The target is an ImmA/IrrE family metallo-endopeptidase from Phycisphaerae. Its binding site combines an exposed β-strand with neighbouring helices and loops, and the binder is a 70-residue miniprotein.

Target sequence: MKTSYAVRVKRWRRSMSGCAWRTDYESGRSINWIEAPMPRTPISLAIFLHEVGHHAVGFQRYKRRCEEEYHVWLWAIEKMRELGIEPDERVLRRFDLSMRYAVGKALRRGVKNLPESLMQFAPPEAASPEAASPAA

Starting binder: DEIIYAIIVKNDDGSFTVYLFLKSGDLLRDYFSPDTDIDEIIKRYSEDNNVYVLVLSEEEAKEFLKKLKR

Folding the sequences together gives this model.
């Protein structure tokens, strides 16, 4: 168990989704929480590791939310491979869809100068919105 | 211990911090990963009908908590 980011599971989810959060006490103690599916398949393991990855990478290490997501996914995939489990097509598709969502949101909010590692996930039309001049 | 208030604050980077005021008078802070939408956070704390869920600015949250603590 990792002491600096030891993770506790609050609840196992039935869906292929998760959540990561940290509880800080006035004493200075912290608890690292996740909710995730129980890891039984490559995809459920990837989602579980993604939530653990938020704690392992560290909240707010990156200024942009899509940057944190990218590095958390890379961490999760690396950990799958360390466990001897190759990310299958379902895992790689989930990674792609999650990153397309995160990068798309960043571009719609006007974030500029994303690195090529993130721009690979940008939708083609998000970079050049057609007729984007409604006055109200 | 039981939560009385869950005070949701949006951080500068768009992530959320939730201050939890307990019946005991203790204060906890939940910091959520940046991919967590406010609707999921609201739903999480609203499932307990005894919890008052508030969305406040950081300054408003500090003032609110200051009045509660003593």
């Amino acid at each position: 168990m990792k002491t600096s980011y030891a993770v506790r599971v609050k609840r196992w989810r039935r869906s292929m989704s998760g959540c990561a959060w940290r509880t800080d006490y006035e004493s200075g103690r912290s608890i690292n929480w996740i909710e995730a599916p129980m890891p039984r398949t490559p995809i459920s393991l990837a989602i579980f590791l993604h939530e653990v990855g938020h704690h392992a990478v560290g909240f707010q290490r990156y200024k942009r939310r899509c940057e944190e997501e990218y590095h958390v996914w890379l961490w999760a995939i690396e950990k799958m491979r360390e466990l001897g489990i190759e990310p299958d097509e379902r895992v790689l598709r989930r990674f792609d869809l999650s990153m397309r969502y995160a990068v798309g949101k960043a571009l719609r909010r006007g974030v500029k100068n994303l690195p090529e590692s993130l721009m690979q996930f940008a939708p083609p039309e998000a970079a050049s919105p057609e007729a984007a001049s409604p006055a109200a | 211990d039981e939560i009385i208030y869950a005070i949701i604050v949006k951080n500068d980077d768009g992530s959320f911090t939730v201050y939890l005021f307990l019946k005991s008078g203790d204060l906890l802070r939940d910091y959520f990963s940046p991919d967590t939408d406010i609707d999921e956070i609201i739903k999480r704390y609203s499932e307990d009908n005894n919890v008052y869920v508030l969305v406040l600015s950081e300054e408003e949250a500090k003032e609110f908590l200051k009045k509660l603590k003593r």

The binder's third strand and the loop after it pair, backbone to backbone, with target Ala20, Arg22 and Asp24. Every structure here is predicted, and each verdict on binding is computed from the modelled interface rather than measured. Each mutant is made from and compared with the reference, the best binder so far.

What does p.Lys69Arg do, near the end of the binder's second helix?

Prediction: Binding is stronger in the model, and this mutant becomes the reference. Both lysine and arginine form a salt bridge with target Glu26. Arginine's broad guanidinium group may meet the carboxylate with better geometry, though the contacts themselves show no difference.

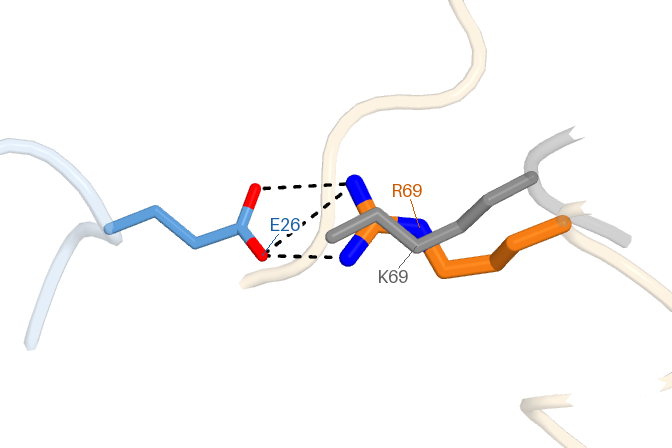
Binder mutation p.Lys69Arg beside target Glu26, with the old side chain in gray, the new one in orange and the target in blue. In every panel, a dashed line is a polar contact in that particular model; the text follows the consensus of the predictions, so the two can differ.

How does p.Leu27Tyr, in the third strand, fare?

Prediction: Computed binding is much weaker, so the binder keeps Leu27. Either side chain rests against target Glu26. A bulky, rigid ring may be harder to fit here than leucine, but the contacts do not explain so large a drop.

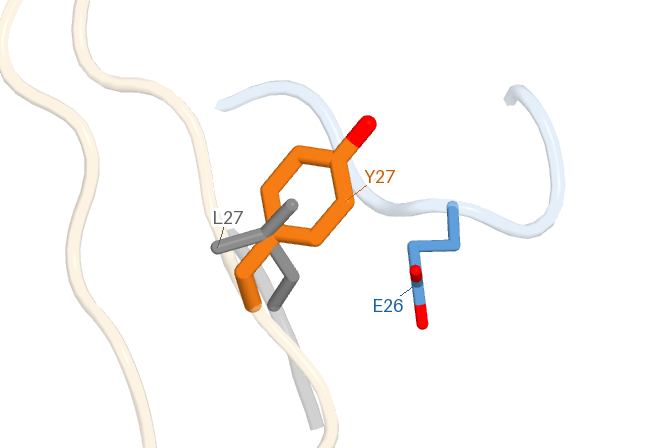
Binder mutation p.Leu27Tyr next to target Glu26.

What happens with p.Asp13Glu + p.Pro34Ala, in two separate loops?

Prediction: The pair gives stronger predicted binding, and both mutations join the reference. Binder Glu13 only grazes target Lys63 and Arg65, as aspartate does. Binder Ala34 keeps proline's contacts with target Arg65 and Glu68 and adds a backbone hydrogen bond to the latter. Removing the proline ring frees a backbone NH, which could explain the gain, but neither mutation is tested alone.

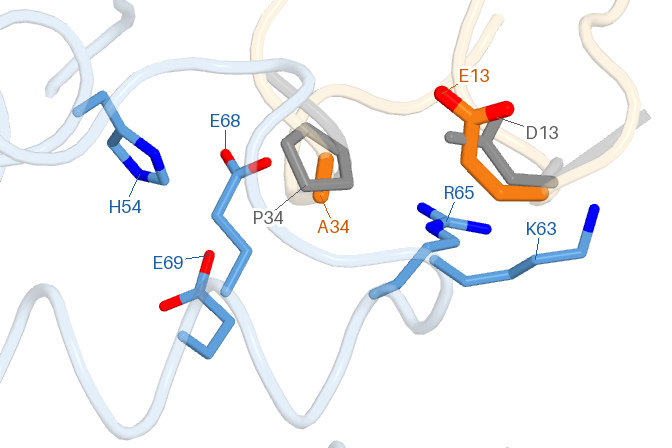
Binder mutations p.Asp13Glu + p.Pro34Ala among target Lys63, Arg65 and Glu68.

What comes of p.Glu13Asn + p.Arg29Lys + p.Ser33Pro, spanning those loops and the third strand?

Prediction: Modelled binding is far weaker, and the reference stands. Proline has neither serine's backbone NH nor its hydroxyl, and binder position 33 loses both hydrogen bonds to target Ala20. Binder Lys29 keeps the backbone pairing with target Asp24 but not the salt bridge. Binder Asn13 gains a backbone hydrogen bond to target Arg65, while binder Gly14 and Ala34 lose theirs. The damage cannot be assigned to one mutation.

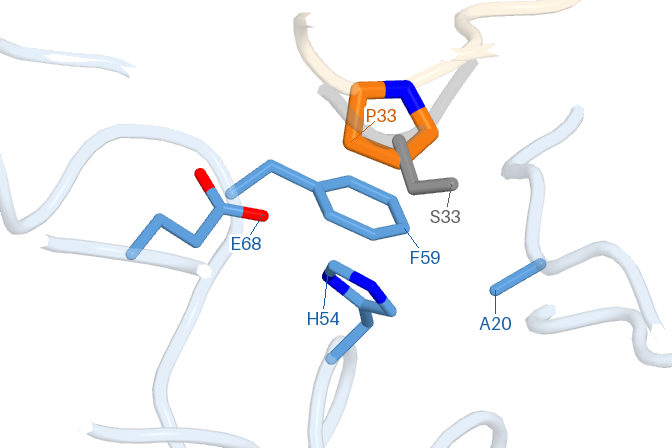
Binder mutation p.Ser33Pro with target Ala20, His54, Phe59 and Glu68.

How about p.Glu13Asn + p.Asp26Glu, one in a loop and one in the third strand?

Prediction: This mutant is expected to bind much more weakly and is set aside. Little changes locally: binder Asn13 brushes target Lys63, and binder Glu26 just reaches target Tyr25. The cost may lie elsewhere, as binder Gly14 loses its hydrogen bond to target Arg65, binder Arg29 its salt bridge to target Asp24, and binder Ser33 its backbone pairing with target Ala20.

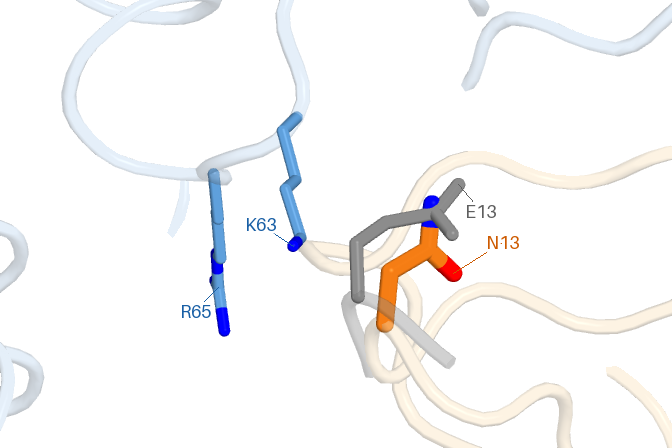
Binder mutation p.Glu13Asn near target Lys63 and Arg65.

Where does p.Leu28Met + p.Ser33Glu + p.Asp35Pro, along the third strand and following loop, leave the binder?

Prediction: Much weaker binding is predicted, so none is kept. Binder Met28 lies on target Thr23 and Tyr25 just as leucine does. Binder Glu33 gives up the hydrogen bonds to target Ala20 and brings a negative charge near target Glu68, while binder Pro35 only skims target Arg65 and Glu69. Backbone hydrogen bonds from binder Gly14 and Ala34 also vanish, making the loop mutations the likelier cause.

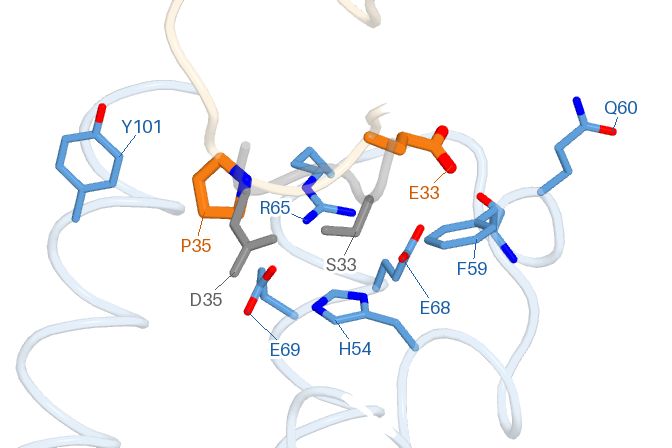
Binder mutations p.Ser33Glu + p.Asp35Pro with target Phe59, Arg65, Glu68 and Glu69.

What does p.Glu13Asn do by itself?

Prediction: It makes computed binding far weaker, and the reference keeps Glu13. Binder Asn13 settles against target Lys63 and binder Tyr31 against target Arg22, while the salt bridge from binder Arg29 to target Asp24 disappears. These shifts hardly explain the size of the loss. Still, this mutation could be enough to account for both earlier mutants that carry it.

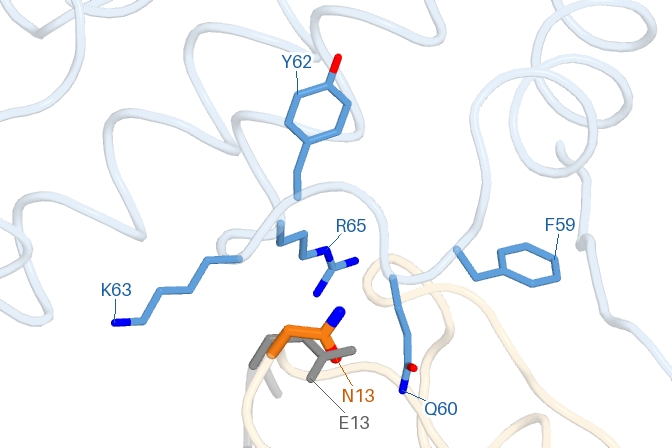
Binder mutation p.Glu13Asn beside target Phe59, Tyr62, Lys63 and Arg65.

How do the loop mutations p.Asp12Glu + p.Ser33Pro perform together?

Prediction: Binding comes out much weaker in the model, leaving the reference unchanged. Binder position 12 has no lasting target contact with either acid. Binder Pro33 touches target Phe59 but loses serine's hold on target Ala20 and His54, and binder Gly14 and Arg29 lose polar contacts too. A new salt bridge from binder Glu47 to target Arg11 does not compensate. Proline, which interrupts the strand pairing, is the more plausible cause.

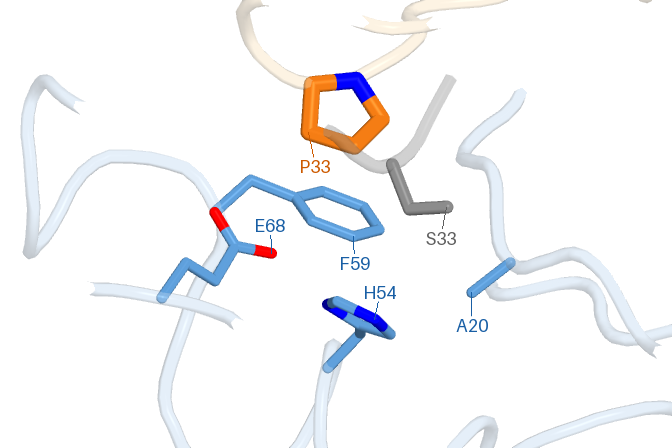
Binder mutation p.Ser33Pro alongside target Ala20, His54 and Phe59.

What is the effect of p.Glu13Lys + p.Arg29Lys + p.Asp35Met, across both loops and the third strand?

Prediction: Predicted binding is stronger, and all three mutations enter the reference. Where glutamate makes only glancing contact, binder Lys13 lies along target Lys63, Arg64 and Arg65, hydrogen-bonds to the backbone of target Phe59 and Tyr62, and forms a salt bridge with target Glu68. Its own backbone also bonds to target Arg65.

Binder Met35 removes a negative charge from beside target Glu51 and Glu69, and nestles against target Arg65, Glu69, Tyr101 and Ala102. These gains seem to outweigh the loss of binder position 29's salt bridge to target Asp24 and binder Ala34's hydrogen bond to target Arg65, though each mutation's share is unknown.

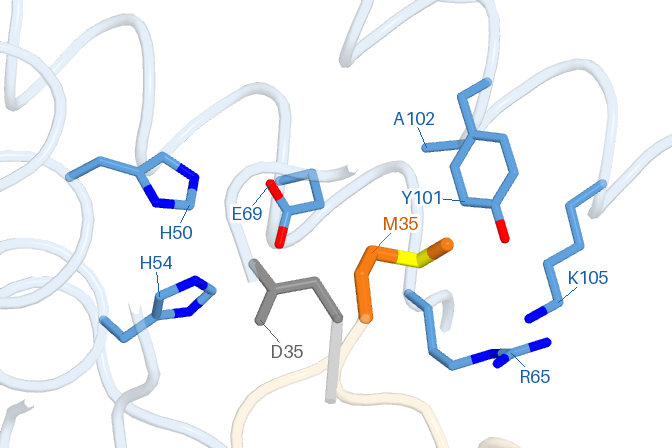
Binder mutation p.Asp35Met among target Arg65, Glu69, Tyr101 and Ala102.

What follows from lengthening a loop acid with p.Asp37Glu?

Prediction: Modelled binding is about the same, so the reference retains Asp37. Glutamate preserves the salt bridge with target Lys105 and adds a hydrogen bond to target Tyr101. The extra bond may merely repay the cost of ordering a longer side chain.

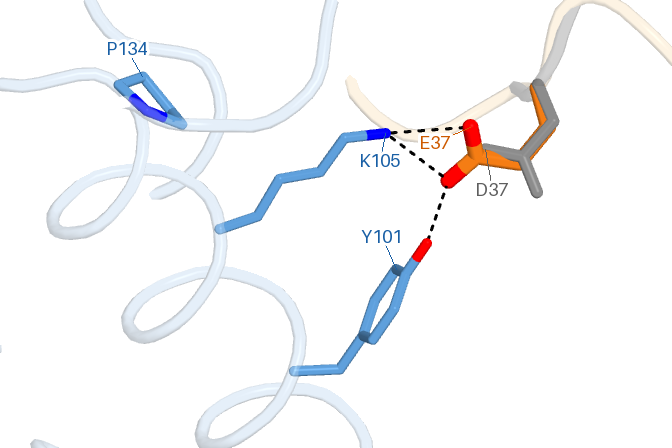
Binder mutation p.Asp37Glu with target Tyr101 and Lys105.

How does the third strand respond to p.Tyr31Arg?

Prediction: There is little change in computed binding, and binder Tyr31 stays. Arginine maintains the backbone pairing with target Arg22 and the contact with target Phe59. It gains a salt bridge to target Asp24 but sits near the positive charge of target Arg22, so attraction and repulsion may cancel.

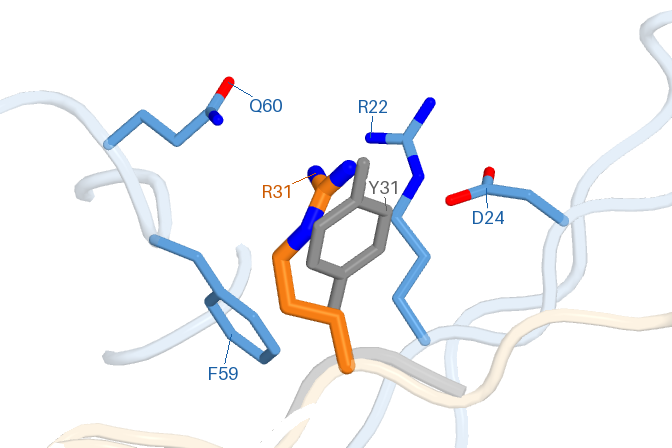
Binder mutation p.Tyr31Arg near target Arg22, Asp24 and Phe59.

What about p.Leu28Met on its own?

Prediction: Expected binding holds level, and the reference keeps Leu28. Methionine, a hydrophobic residue of similar size, covers the same target residues, Thr23 and Tyr25. A new backbone hydrogen bond from binder Leu27 to target Glu26 brings no evident benefit. This supports blaming the loop mutations in the earlier triple mutant containing p.Leu28Met.

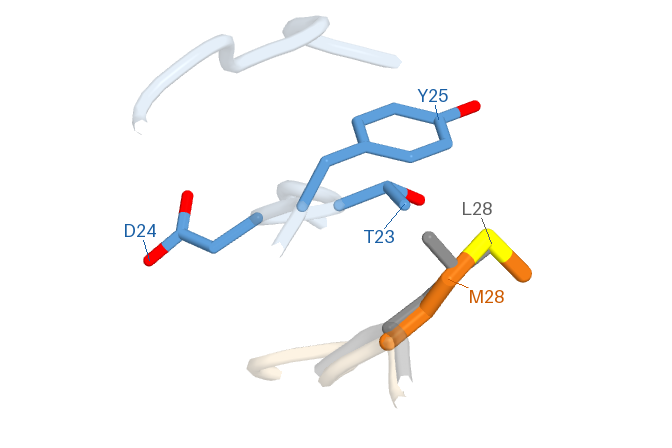
Binder mutation p.Leu28Met beside target Thr23, Asp24 and Tyr25.

What happens with p.Asp30Tyr + p.Phe32Tyr + p.Arg44Lys, in the third strand and first helix?

Prediction: Far weaker binding is predicted, and the mutant is dropped. In the reference, all three binder residues touch target Trp21. Binder Asp30 also hydrogen-bonds to target Thr23, binder Phe32 meets target Cys19, and binder Arg44 pairs with target Glu35. The mutant cannot be placed reliably on the target, so its contacts are unknown, though disrupted packing around the tryptophan is a reasonable guess.

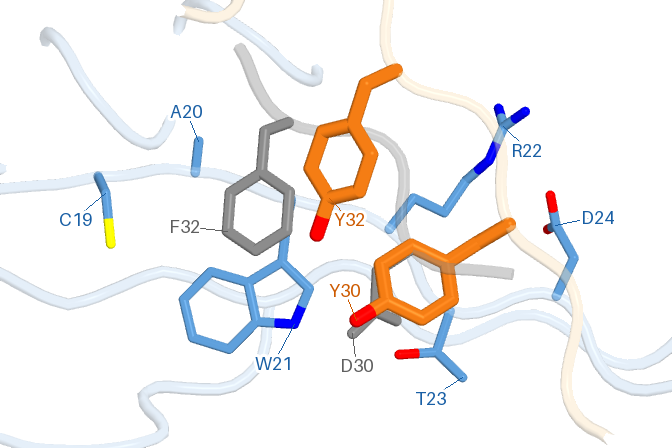
Binder mutations p.Asp30Tyr + p.Phe32Tyr with target Cys19, Trp21 and Thr23.

How does p.Lys13Asn + p.Leu28Ile, a loop and a strand mutation, compare?

Prediction: It leaves computed binding much weaker, and neither mutation is kept. Binder Asn13 only grazes target Lys63 and Arg65, giving up lysine's hydrogen bonds and salt bridge. Binder Ile28 reaches target Tyr25 but no longer Thr23, and binder Ser33 loses its hydrogen bonds to target Ala20. Given asparagine's earlier showing, binder position 13 is the leading suspect.

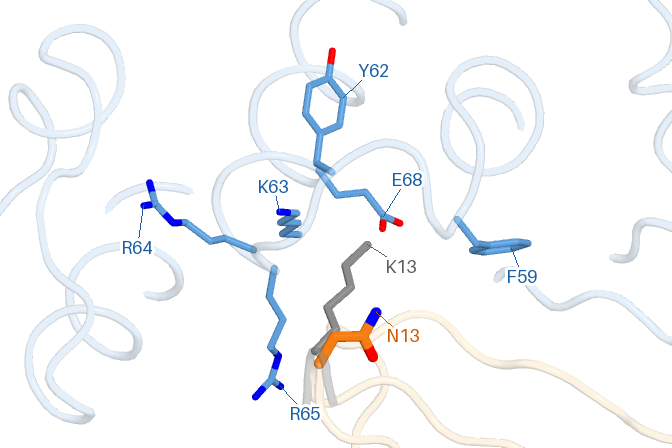
Binder mutation p.Lys13Asn among target Phe59, Tyr62, Lys63, Arg65 and Glu68.

What does the smaller side chain of p.Leu28Val do?

Prediction: Binding is essentially unchanged in the model, and so the reference stays. Like isoleucine, valine touches target Tyr25 and misses Thr23, while binder Leu27 gains a backbone hydrogen bond to target Glu26. Reaching the threonine from here seems dispensable, which again points to asparagine in the previous mutant.

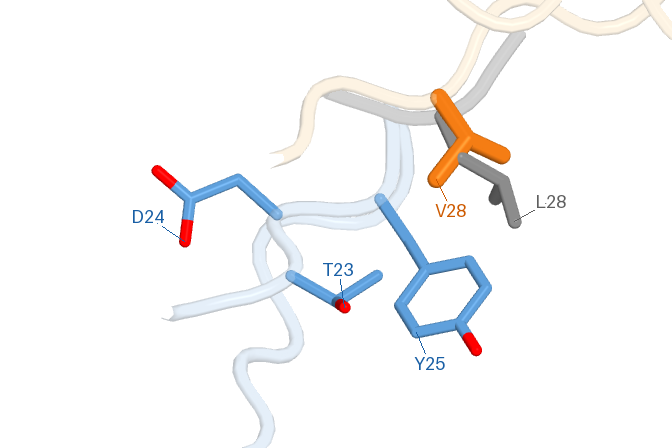
Binder mutation p.Leu28Val next to target Thr23 and Tyr25.

What comes of placing an aromatic ring in the loop with p.Thr36Tyr?

Prediction: Predicted binding becomes much weaker, so binder Thr36 remains. Threonine scarcely meets target Cys19 and Ala20, whereas tyrosine leans on the first and hydrogen-bonds to the backbone of the second. Meanwhile, binder Lys13 loses its contacts with target Phe59, Tyr62 and Lys63. The ring may shift the binder, gaining local contacts at the expense of more valuable ones.

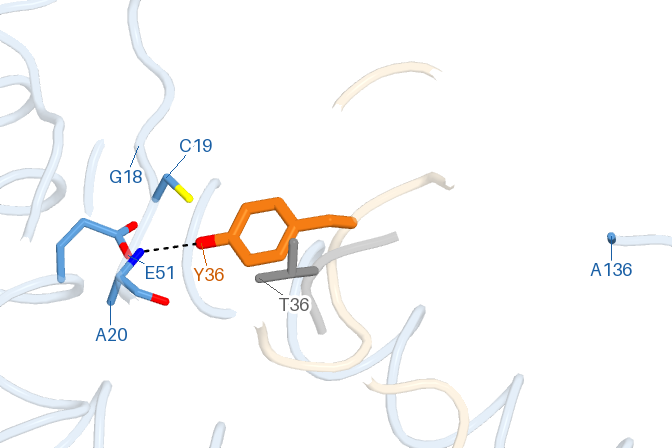
Binder mutation p.Thr36Tyr with target Cys19 and Ala20.

How does p.Gly14Gln + p.Glu40Asn + p.Arg44Tyr, in the second strand and first helix, fare?

Prediction: Modelled binding is far weaker, and the reference holds. With no trustworthy placement of the mutant, only the old contacts can be read. Binder Gly14 makes a backbone hydrogen bond to target Arg65, and binder Glu40 and Arg44 form salt bridges with target Arg13 and Glu35, respectively. Removing both charges could loosen the helix's hold, and replacing glycine could strain the backbone, but these effects cannot be separated.

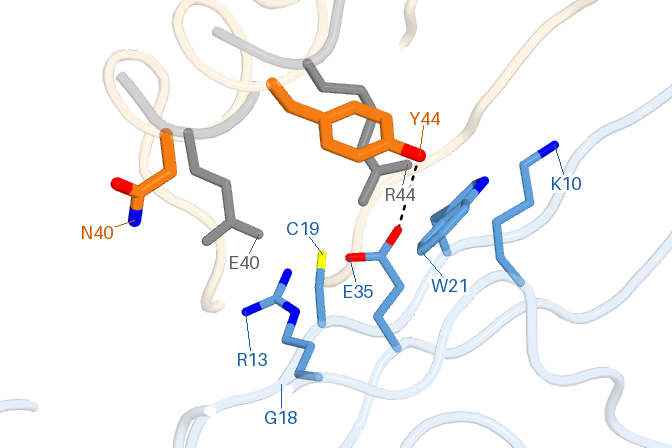
Binder mutations p.Glu40Asn + p.Arg44Tyr near target Arg13, Trp21 and Glu35.

The best design overall carries p.Asp13Lys + p.Arg29Lys + p.Pro34Ala + p.Asp35Met + p.Lys69Arg. Its predicted binding is much stronger than the starting binder's, and its interface is modelled with confidence.

Final binder: DEIIYAIIVKNDKGSFTVYLFLKSGDLLKDYFSAMTDIDEIIKRYSEDNNVYVLVLSEEEAKEFLKKLRR

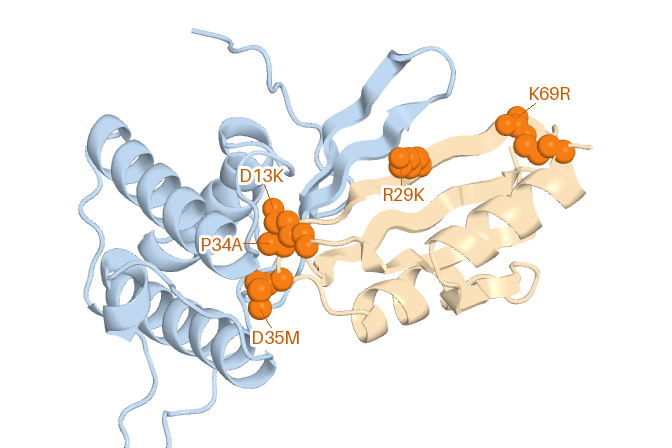
The whole final complex, with the target in pale blue, the binder in pale orange and side chains that differ from the start as orange spheres.

Against this target, the predictions favor a binder whose backbone at positions 29, 31 and 33 pairs with target Asp24, Arg22 and Ala20. Serine suits binder position 33, probably because both its backbone and its hydroxyl can bond. The best design surrounds target Trp21 with binder Asp30, Phe32 and Arg44, and offers opposite charges around the edge: binder Asp37, Glu40, Arg44 and Arg69 meet target Lys105, Arg13, Glu35 and Glu26, respectively.

In the binder's loops, the favored combination is a long, positive lysine at 13 reaching target Glu68, alanine with a free backbone NH at 34, and hydrophobic methionine at 35 beside target Glu69 and Tyr101, although each arrives with other mutations. There is latitude at binder positions 28 (leucine, methionine or valine), 31 (tyrosine or arginine) and 37 (either acid).

The predictions argue against asparagine at binder position 13 and tyrosine at 27 or 36. On the less direct evidence of combined mutations, they also discourage proline or glutamate at binder position 33, remodelling the cluster around target Trp21, and replacing binder Gly14 together with the first helix's salt bridges.